# Changing a minibinder against a Thalassospira Lrp/AsnC regulator

The target is an Lrp/AsnC family transcriptional regulator from Thalassospira, or possibly one domain of it.

Target sequence: MIVKTVAVVDPALVGRPLKAVINLEFHRHGNQYRQDFITKTRQLAAVRQCYIVTGEVTGVLILHMQDMAEYTALCETLFDADENIVWYRTYIVTETLKDEAVIGV

Starting 70-residue minibinder: NNPLANVLILTYHGDGRADLGQLRRSFRRVYRRLAPRDPALAREARRIYRQLYGHHARQVRRHAARAAAQ

This is the structural model for those sequences.
Amino acid sequence: MIVKTVAVVDPALVGRPLKAVINLEFHRHGNQYRQDFITKTRQLAAVRQCYIVTGEVTGVLILHMQDMAEYTALCETLFDADENIVWYRTYIVTETLKDEAVIGV
Amino acid sequence: NNPLANVLILTYHGDGRADLGQLRRSFRRVYRRLAPRDPALAREARRIYRQLYGHHARQVRRHAARAAAQ
Repeated sequence: MIVKTVAVVDPALVGRPLKAVINLEFHRHGNQYRQDFITKTRQLAAVRQCYIVTGEVTGVLILHMQDMAEYTALCETLFDADENIVWYRTYIVTETLKDEAVIGV
Repeated sequence: NNPLANVLILTYHGDGRADLGQLRRSFRRVYRRLAPRDPALAREARRIYRQLYGHHARQVRRHAARAAAQ
């Protein structure tokens, strides 16, 4: 009853053991105001998922990074250079309790 | 149900404020939970905490320097 098989790769085994969740809020809403941000997130391998959501938190990113040096560079590239960001909040994952790459069966 | 019990947390505001107290409190919570169960992971969390603290403290200083220049 397996409809598909995917390889689940441990980020630590491919050199990206540092996981983070980023919540952020934009000043101006709508994709016309965040095209540069969207383009950058699509180009950065560390950005595994990026969502636009409703409510006070406008965006959510899931990051897998090599180390804090990559985190620093990512902040400078994505967040510090973007005046449309009101604030961002970093959650560094210290323990993963569940992480599924596919819908389980 | 506290989804934040196992995470280091830092909020940075676009006006140049970092909530380093939030980070310190979340680190103490994480360390207390991990140290008896997994000391190696607790030491790794402390290393990450120190790096995260240093980065955002520098970010605050860079913001203040830019504001002072104009």

The site combines a target strand, running from Val86 to Ile92 and leading into a loop at Thr94, with a helical face carrying Met68, Tyr71, Thr72, Cys75, Glu76 and Asp80. The binder's strand pairs with the target's, while its second helix lies against the helical face.

All structures and outcomes here are computational predictions, untested by experiment. Each step changes the reference, which is the best design so far.

## Step 1: L10K and R62L

With L10K and R62L, predicted affinity is far lower. In the reference, binder strand residue Leu10 makes a backbone hydrogen bond with target Thr90, and helix residue Arg62 grazes target Glu76. The variant cannot be placed reliably. Lysine may disturb the strand, or the lost charge near Glu76 may matter.

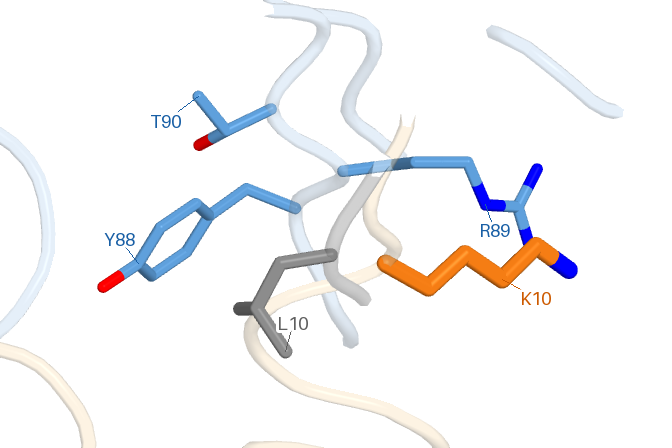
L10K near target Tyr88, Arg89 and Thr90, with the variant laid onto the earlier pose; the old side chain is gray, the new one orange and the target's residues blue. Each close-up shows one of several predicted models, with close polar atoms joined by dashes; only those that persist from model to model count as bonds in the text.

## Step 2: L41R

L41R scores above the reference and replaces it. Leu41, in the binder's second helix, only brushes target Thr94, whereas arginine also reaches target Glu95. The contacts stay light, but a long, positive side chain plausibly suits this polar, acidic edge better than leucine.

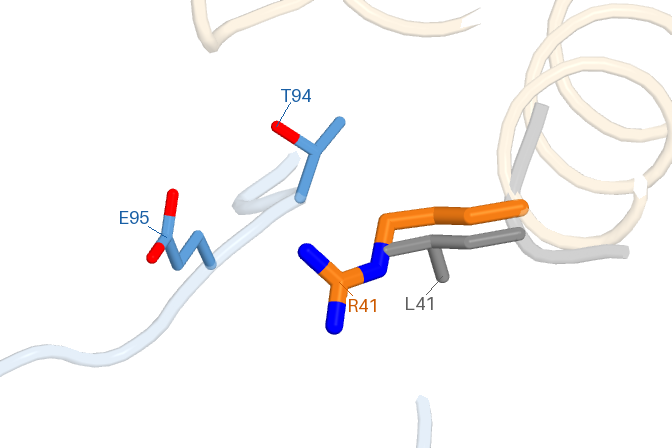
L41R beside target Thr94 and Glu95.

## Step 3: N6L and L10E

N6L with L10E scores far below the reference. Binder loop residue 6 loses its hydrogen bonds to target Thr94 and merely skims Tyr91 and Ile92. Glu10 loses the backbone bond to target Thr90, only brushing Tyr88 and Arg89. Binder Leu8 and Ile9 also let go of target Ile92 and Tyr91, respectively, so the strand pairing appears to be coming apart.

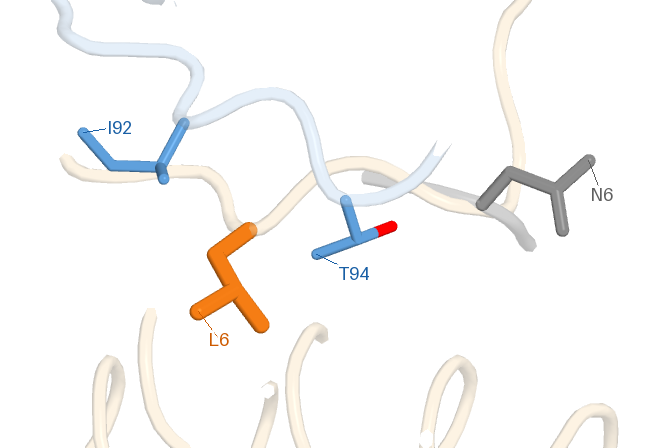
N6L near target Ile92 and Thr94, with the old binder laid onto the new pose.

## Step 4: L10D and L52F

Predicted affinity falls sharply with L10D and L52F. Binder Leu10 had paired with target Thr90, and helix residue Leu52 had rested against target Met68 and Tyr71; now no dependable binding position emerges. Aspartate is a poor strand former and phenylalanine could crowd the helix contact, so either may be responsible.

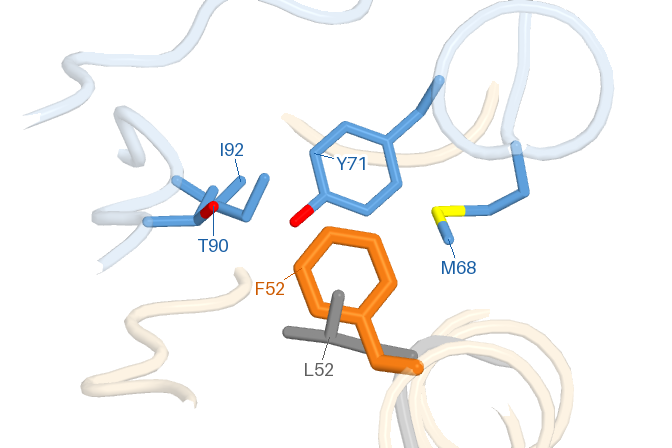
L52F among target Met68, Tyr71, Thr90 and Ile92.

## Step 5: N6L and T11Y

Combining N6L and T11Y gives a much lower predicted affinity. Binder residue 6 trades its hydrogen bonds with target Thr94 for contact with Tyr91. In the binder strand, Thr11 had touched target Trp87 and hydrogen-bonded to Arg89. Tyr11 instead pairs with target Tyr88, the partner of binder Tyr12 in the reference, and binder His13 leaves target Trp87. This suggests that the strand has slipped out of register.

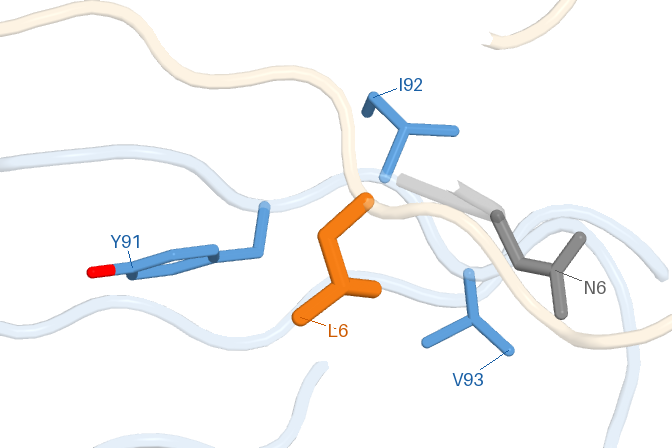
N6L near target Tyr91, Ile92 and Val93, with the old binder laid onto the new pose.

## Step 6: Y12W and R41H

The variant with Y12W and R41H scores well below the reference. In the binder strand, Trp12 keeps tyrosine's backbone bond and side-chain contact with target Tyr88. The shorter His41 loses arginine's light touch on target Thr94 and Glu95. Such modest differences do not explain so large a drop.

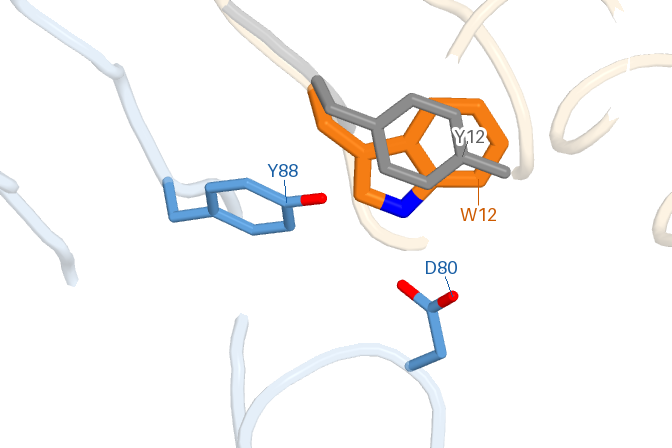
Y12W beside target Asp80 and Tyr88.

## Step 7: L10Y

L10Y alone makes predicted affinity far lower. The backbone bond to target Thr90 survives, although neighboring binder Thr11 loses contact with target Trp87. The side chain at binder position 10 evidently matters, even though its listed interface role is through the backbone. Leucine may fit a tight, nonpolar space that supports the strand, which would also account for the results with charged replacements.

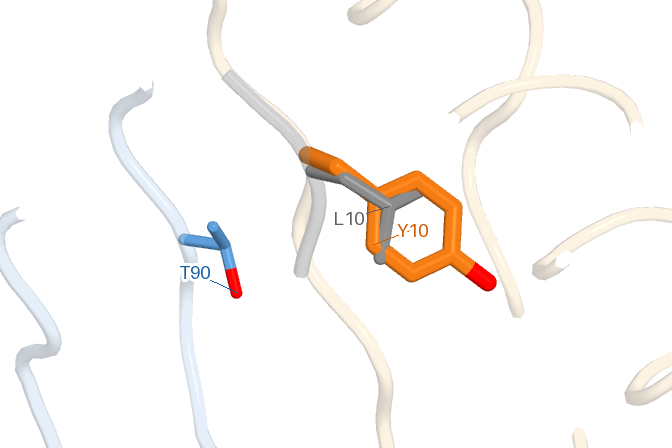
L10Y beside target Thr90.

## Step 8: N6G and R47E

N6G and R47E leave predicted affinity about level, and the reference stays. Binder Gly6 preserves the hydrogen bonds to target Thr94, which need no asparagine side chain. Position 47, in the second helix, makes no lasting target contact with either charge. Binder Arg41 gains a hydrogen bond to the Thr94 backbone, without a net benefit.

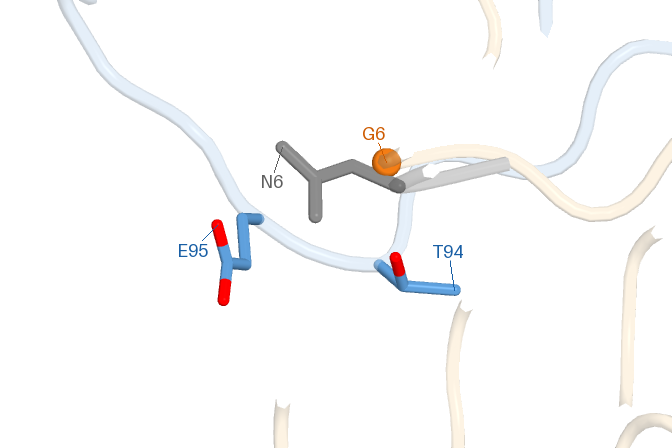
N6G near target Thr94 and Glu95.

## Step 9: H13R and R41L

H13R with R41L scores far below the reference. Binder strand residue His13 had leaned on target Trp87, and Arg41 had reached toward target Thr94 and Glu95. The variant's placement is uncertain. R41L undoes the gain of step 2, and arginine may suit Trp87 less well than histidine's compact ring, but their shares are unknown.

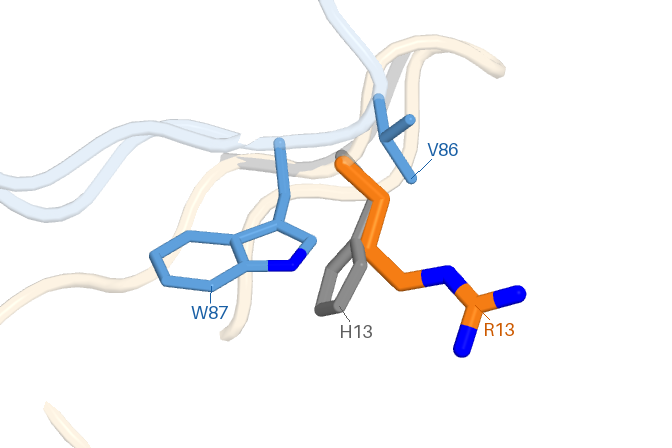
H13R beside target Val86 and Trp87.

## Step 10: L10R and T11H

Predicted affinity is much lower with L10R and T11H. These adjacent binder residues had bonded to target Thr90 and Arg89, and the complex no longer has a trustworthy arrangement. Arginine puts another charge in Leu10's place, while histidine removes a hydroxyl and the branched shape that favors strands.

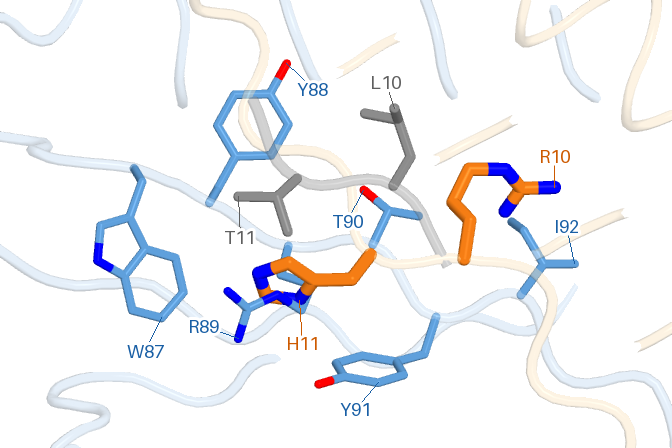
L10R and T11H along target Trp87 to Ile92, with the variant laid onto the earlier pose.

## Step 11: L4Q and R41I

With L4Q and R41I, the design scores far below the reference. Binder loop residue Leu4 had grazed target Tyr91, and Arg41 had grazed target Thr94 and Glu95. Neither replacement keeps steady contact. Losing the charge at position 41 may contribute, though such light contacts hardly explain the size of the fall.

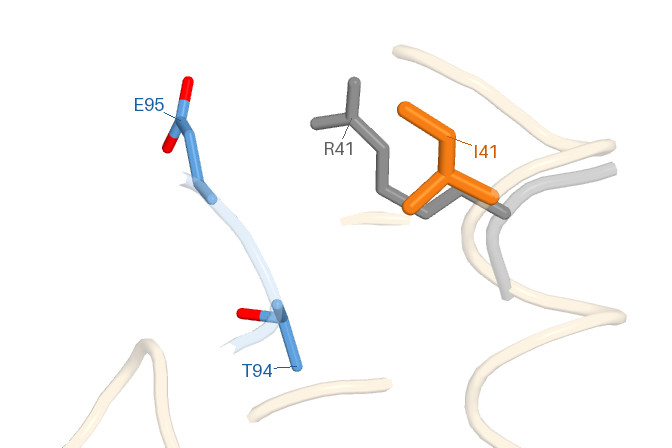
R41I near target Thr94 and Glu95.

## Step 12: L8M and Y12E

L8M and Y12E together lower predicted affinity greatly. Binder Leu8 and Tyr12 had each supplied backbone pairing and side-chain packing, with target Ile92 and Tyr88 respectively. The variant has no clear docking position. Methionine is a mild substitution, while glutamate removes a ring and brings negative charge near target Asp80, making it the likelier, though unproven, cause.

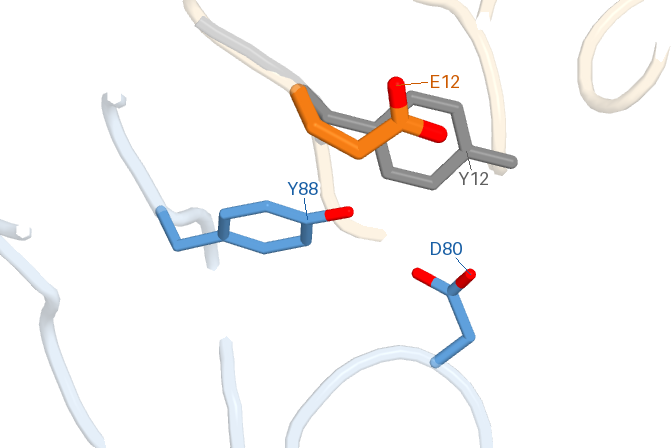
Y12E beside target Asp80 and Tyr88.

## Step 13: N6P and H55F

N6P with H55F gives a higher predicted affinity and becomes the reference. Binder Pro6, which lacks an amide hydrogen, loses the backbone-to-backbone bond with target Thr94 but still hydrogen-bonds to that residue. In the second helix, His55 had contacted target Tyr71 and Thr72, hydrogen-bonding to the latter. Phe55 gives up that bond and extends its packing to target Cys75 and Glu76. Broader nonpolar coverage and a stiffer loop could both help.

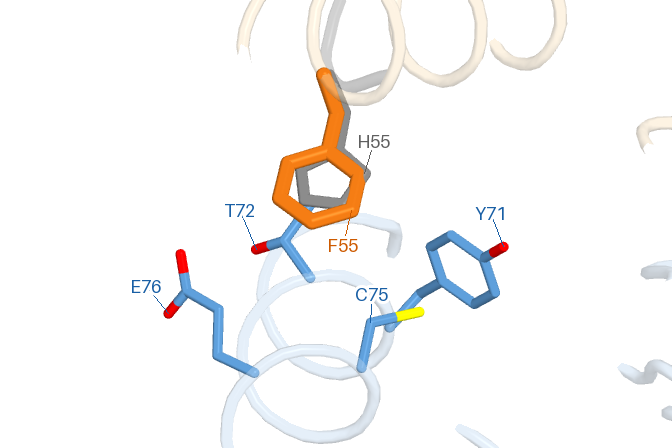
H55F against target Tyr71, Thr72, Cys75 and Glu76.

## Step 14: V7W and L8K

V7W and L8K score far below the reference. Binder Val7 had met target Tyr91, and Leu8 had paired with Ile92. The binder shifts and the partners swap, with Trp7 on Ile92 and Lys8 on Tyr91. Leu8's backbone bond disappears, as do binder Pro6's bond to target Thr94 and Ile9's contacts with target Arg89 and Tyr91. Added bulk and charge at the strand's entrance probably upset its alignment.

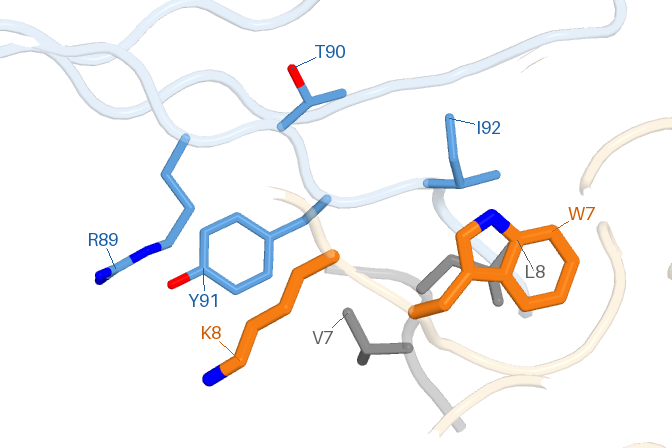
V7W and L8K beside target Arg89, Thr90, Tyr91 and Ile92.

## Step 15: Y12L and R41Y

Predicted affinity drops steeply with Y12L and R41Y. In the current reference, binder Tyr12 pairs with target Tyr88, and Arg41 hydrogen-bonds to the backbone of target Thr94. The variant cannot be positioned with confidence. It loses both an aromatic contact and a flexible, charged donor, and their effects cannot be separated.

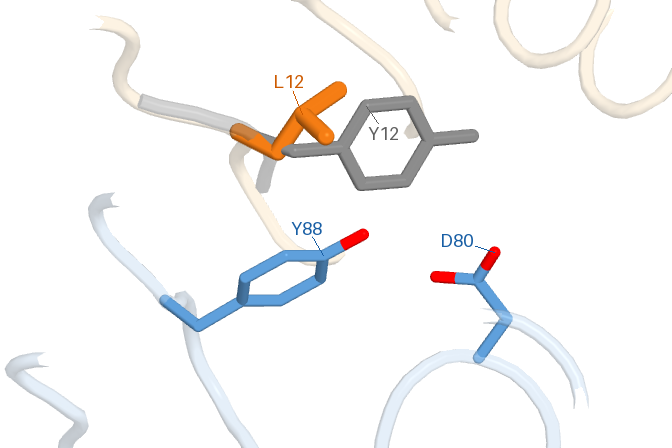
Y12L beside target Asp80 and Tyr88.

## Step 16: L20F and R47E

L20F with R47E scores above the reference and is carried forward. Neither binder position 20, in the first helix, nor position 47, in the second, holds a steady target contact before or after. The interface therefore offers no explanation, though internal packing or overall charge might. R47E also appeared in the neutral step 8, but neither change is tested alone.

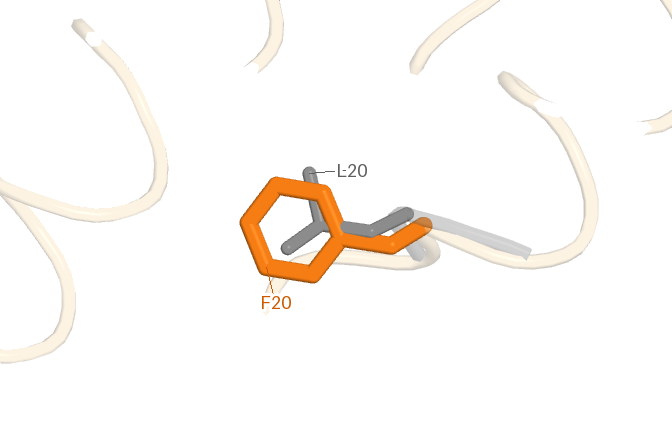
L20F, with no target residue close enough to be drawn.

## Step 17: P6E

With P6E, predicted affinity is essentially unchanged, so proline stays. Binder Glu6 keeps proline's hydrogen bond to target Thr94 and restores the backbone-to-backbone one, but places a negative charge near target Glu95. Binder Arg37 meanwhile gains a salt bridge to Glu95. The gains and the repulsion may cancel.

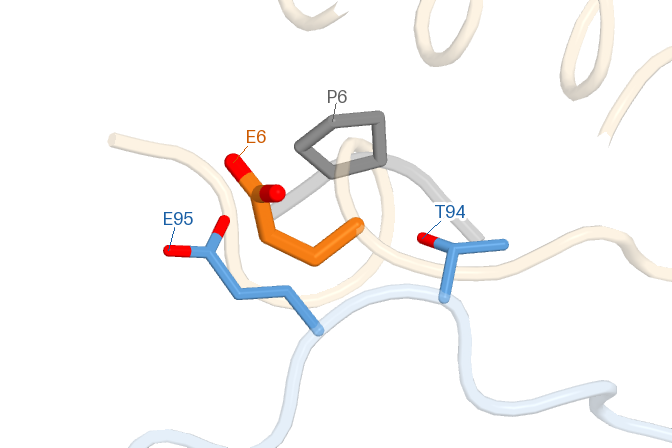
P6E near target Thr94 and Glu95.

## Step 18: I9K and I48A

I9K and I48A lower predicted affinity. In the binder strand, Lys9 still lies against target Arg89 and Tyr91, though it brings a positive charge beside the arginine. In the second helix, Ile48 had packed against target Met68 and Ile92, whereas alanine only grazes Met68. Lost hydrophobic contact and charge repulsion are both plausible costs.

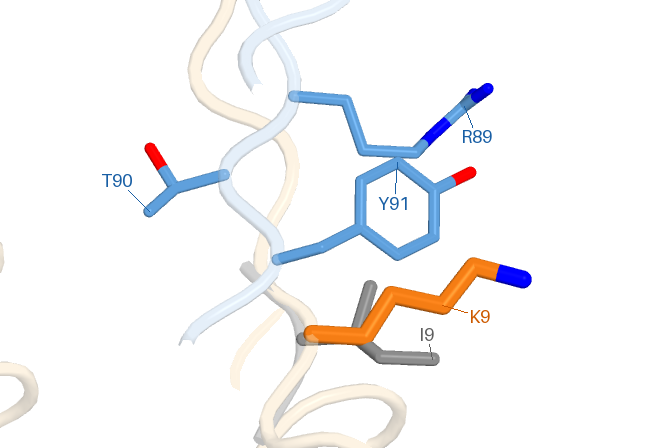
I9K beside target Arg89, Thr90 and Tyr91.

## Step 19: I9F and Q51Y

The design with I9F and Q51Y scores below the reference. Binder Phe9 retains isoleucine's contacts with target Arg89 and Tyr91, and helix residue Tyr51 retains glutamine's with target Met68. The rings gain no new partners, and binder Pro6 loses its hydrogen bond to target Thr94, perhaps because the extra bulk nudges the binder.

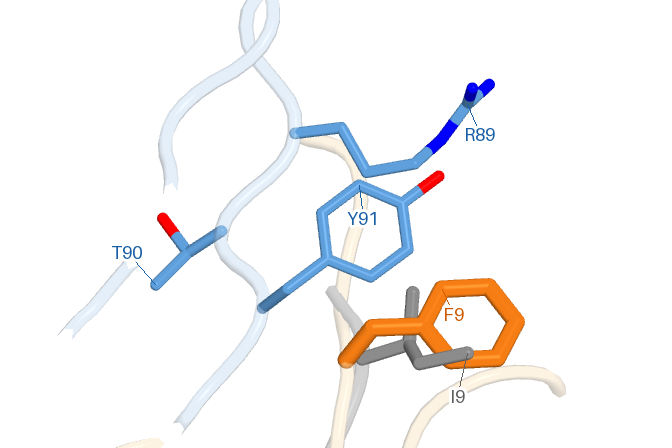
I9F beside target Arg89, Thr90 and Tyr91.

## The final design

The best design is that of step 16, carrying N6P, L20F, L41R, R47E and H55F. It scores far above the start, and its interface is predicted with confidence.

Final sequence: NNPLAPVLILTYHGDGRADFGQLRRSFRRVYRRLAPRDPARAREAREIYRQLYGFHARQVRRHAARAAAQ

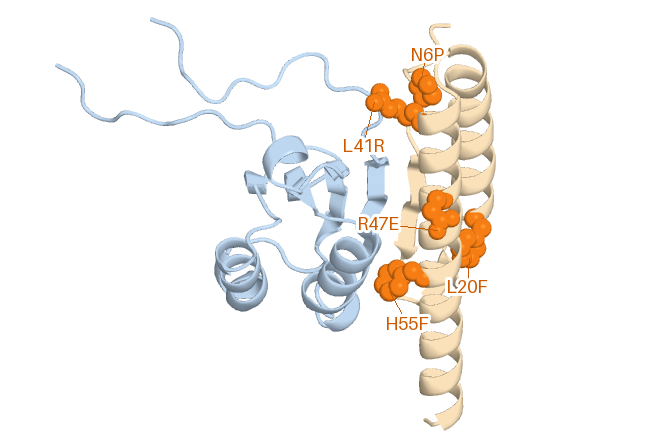
The final complex, with the target pale blue, the binder pale orange and the side chains that differ from the start as orange spheres.

## What this target wants

The predictions favor a strand held in register, with binder Leu8, Leu10, Tyr12 and Gly14 pairing through their backbones with target Ile92, Thr90, Tyr88 and Val86. Leucine at position 10 has the most direct support. Branched Ile9 and Thr11 cover target Tyr91, Arg89 and Trp87, with the His13 ring also on Trp87. Binder position 6 tolerates asparagine, glycine, proline or glutamate, all of which keep a backbone bond to target Thr94.

On the binder's second helix, the favored design sets hydrophobic Ile48 and Leu52 against target Met68 and Ile92, and aromatic Phe55 across Tyr71, Thr72, Cys75 and Glu76. Polar His56, Gln59 and Arg62 bond to target Tyr71, Asp80 and Glu76, respectively. Arginine is preferred at binder position 41, although it has no steady target contact in the final model.

The predictions argue against adding charge or bulk along the binder strand, putting leucine at position 6, shrinking Ile48 or replacing Arg41. Most of these warnings come from paired changes, so they are less certain for any single residue.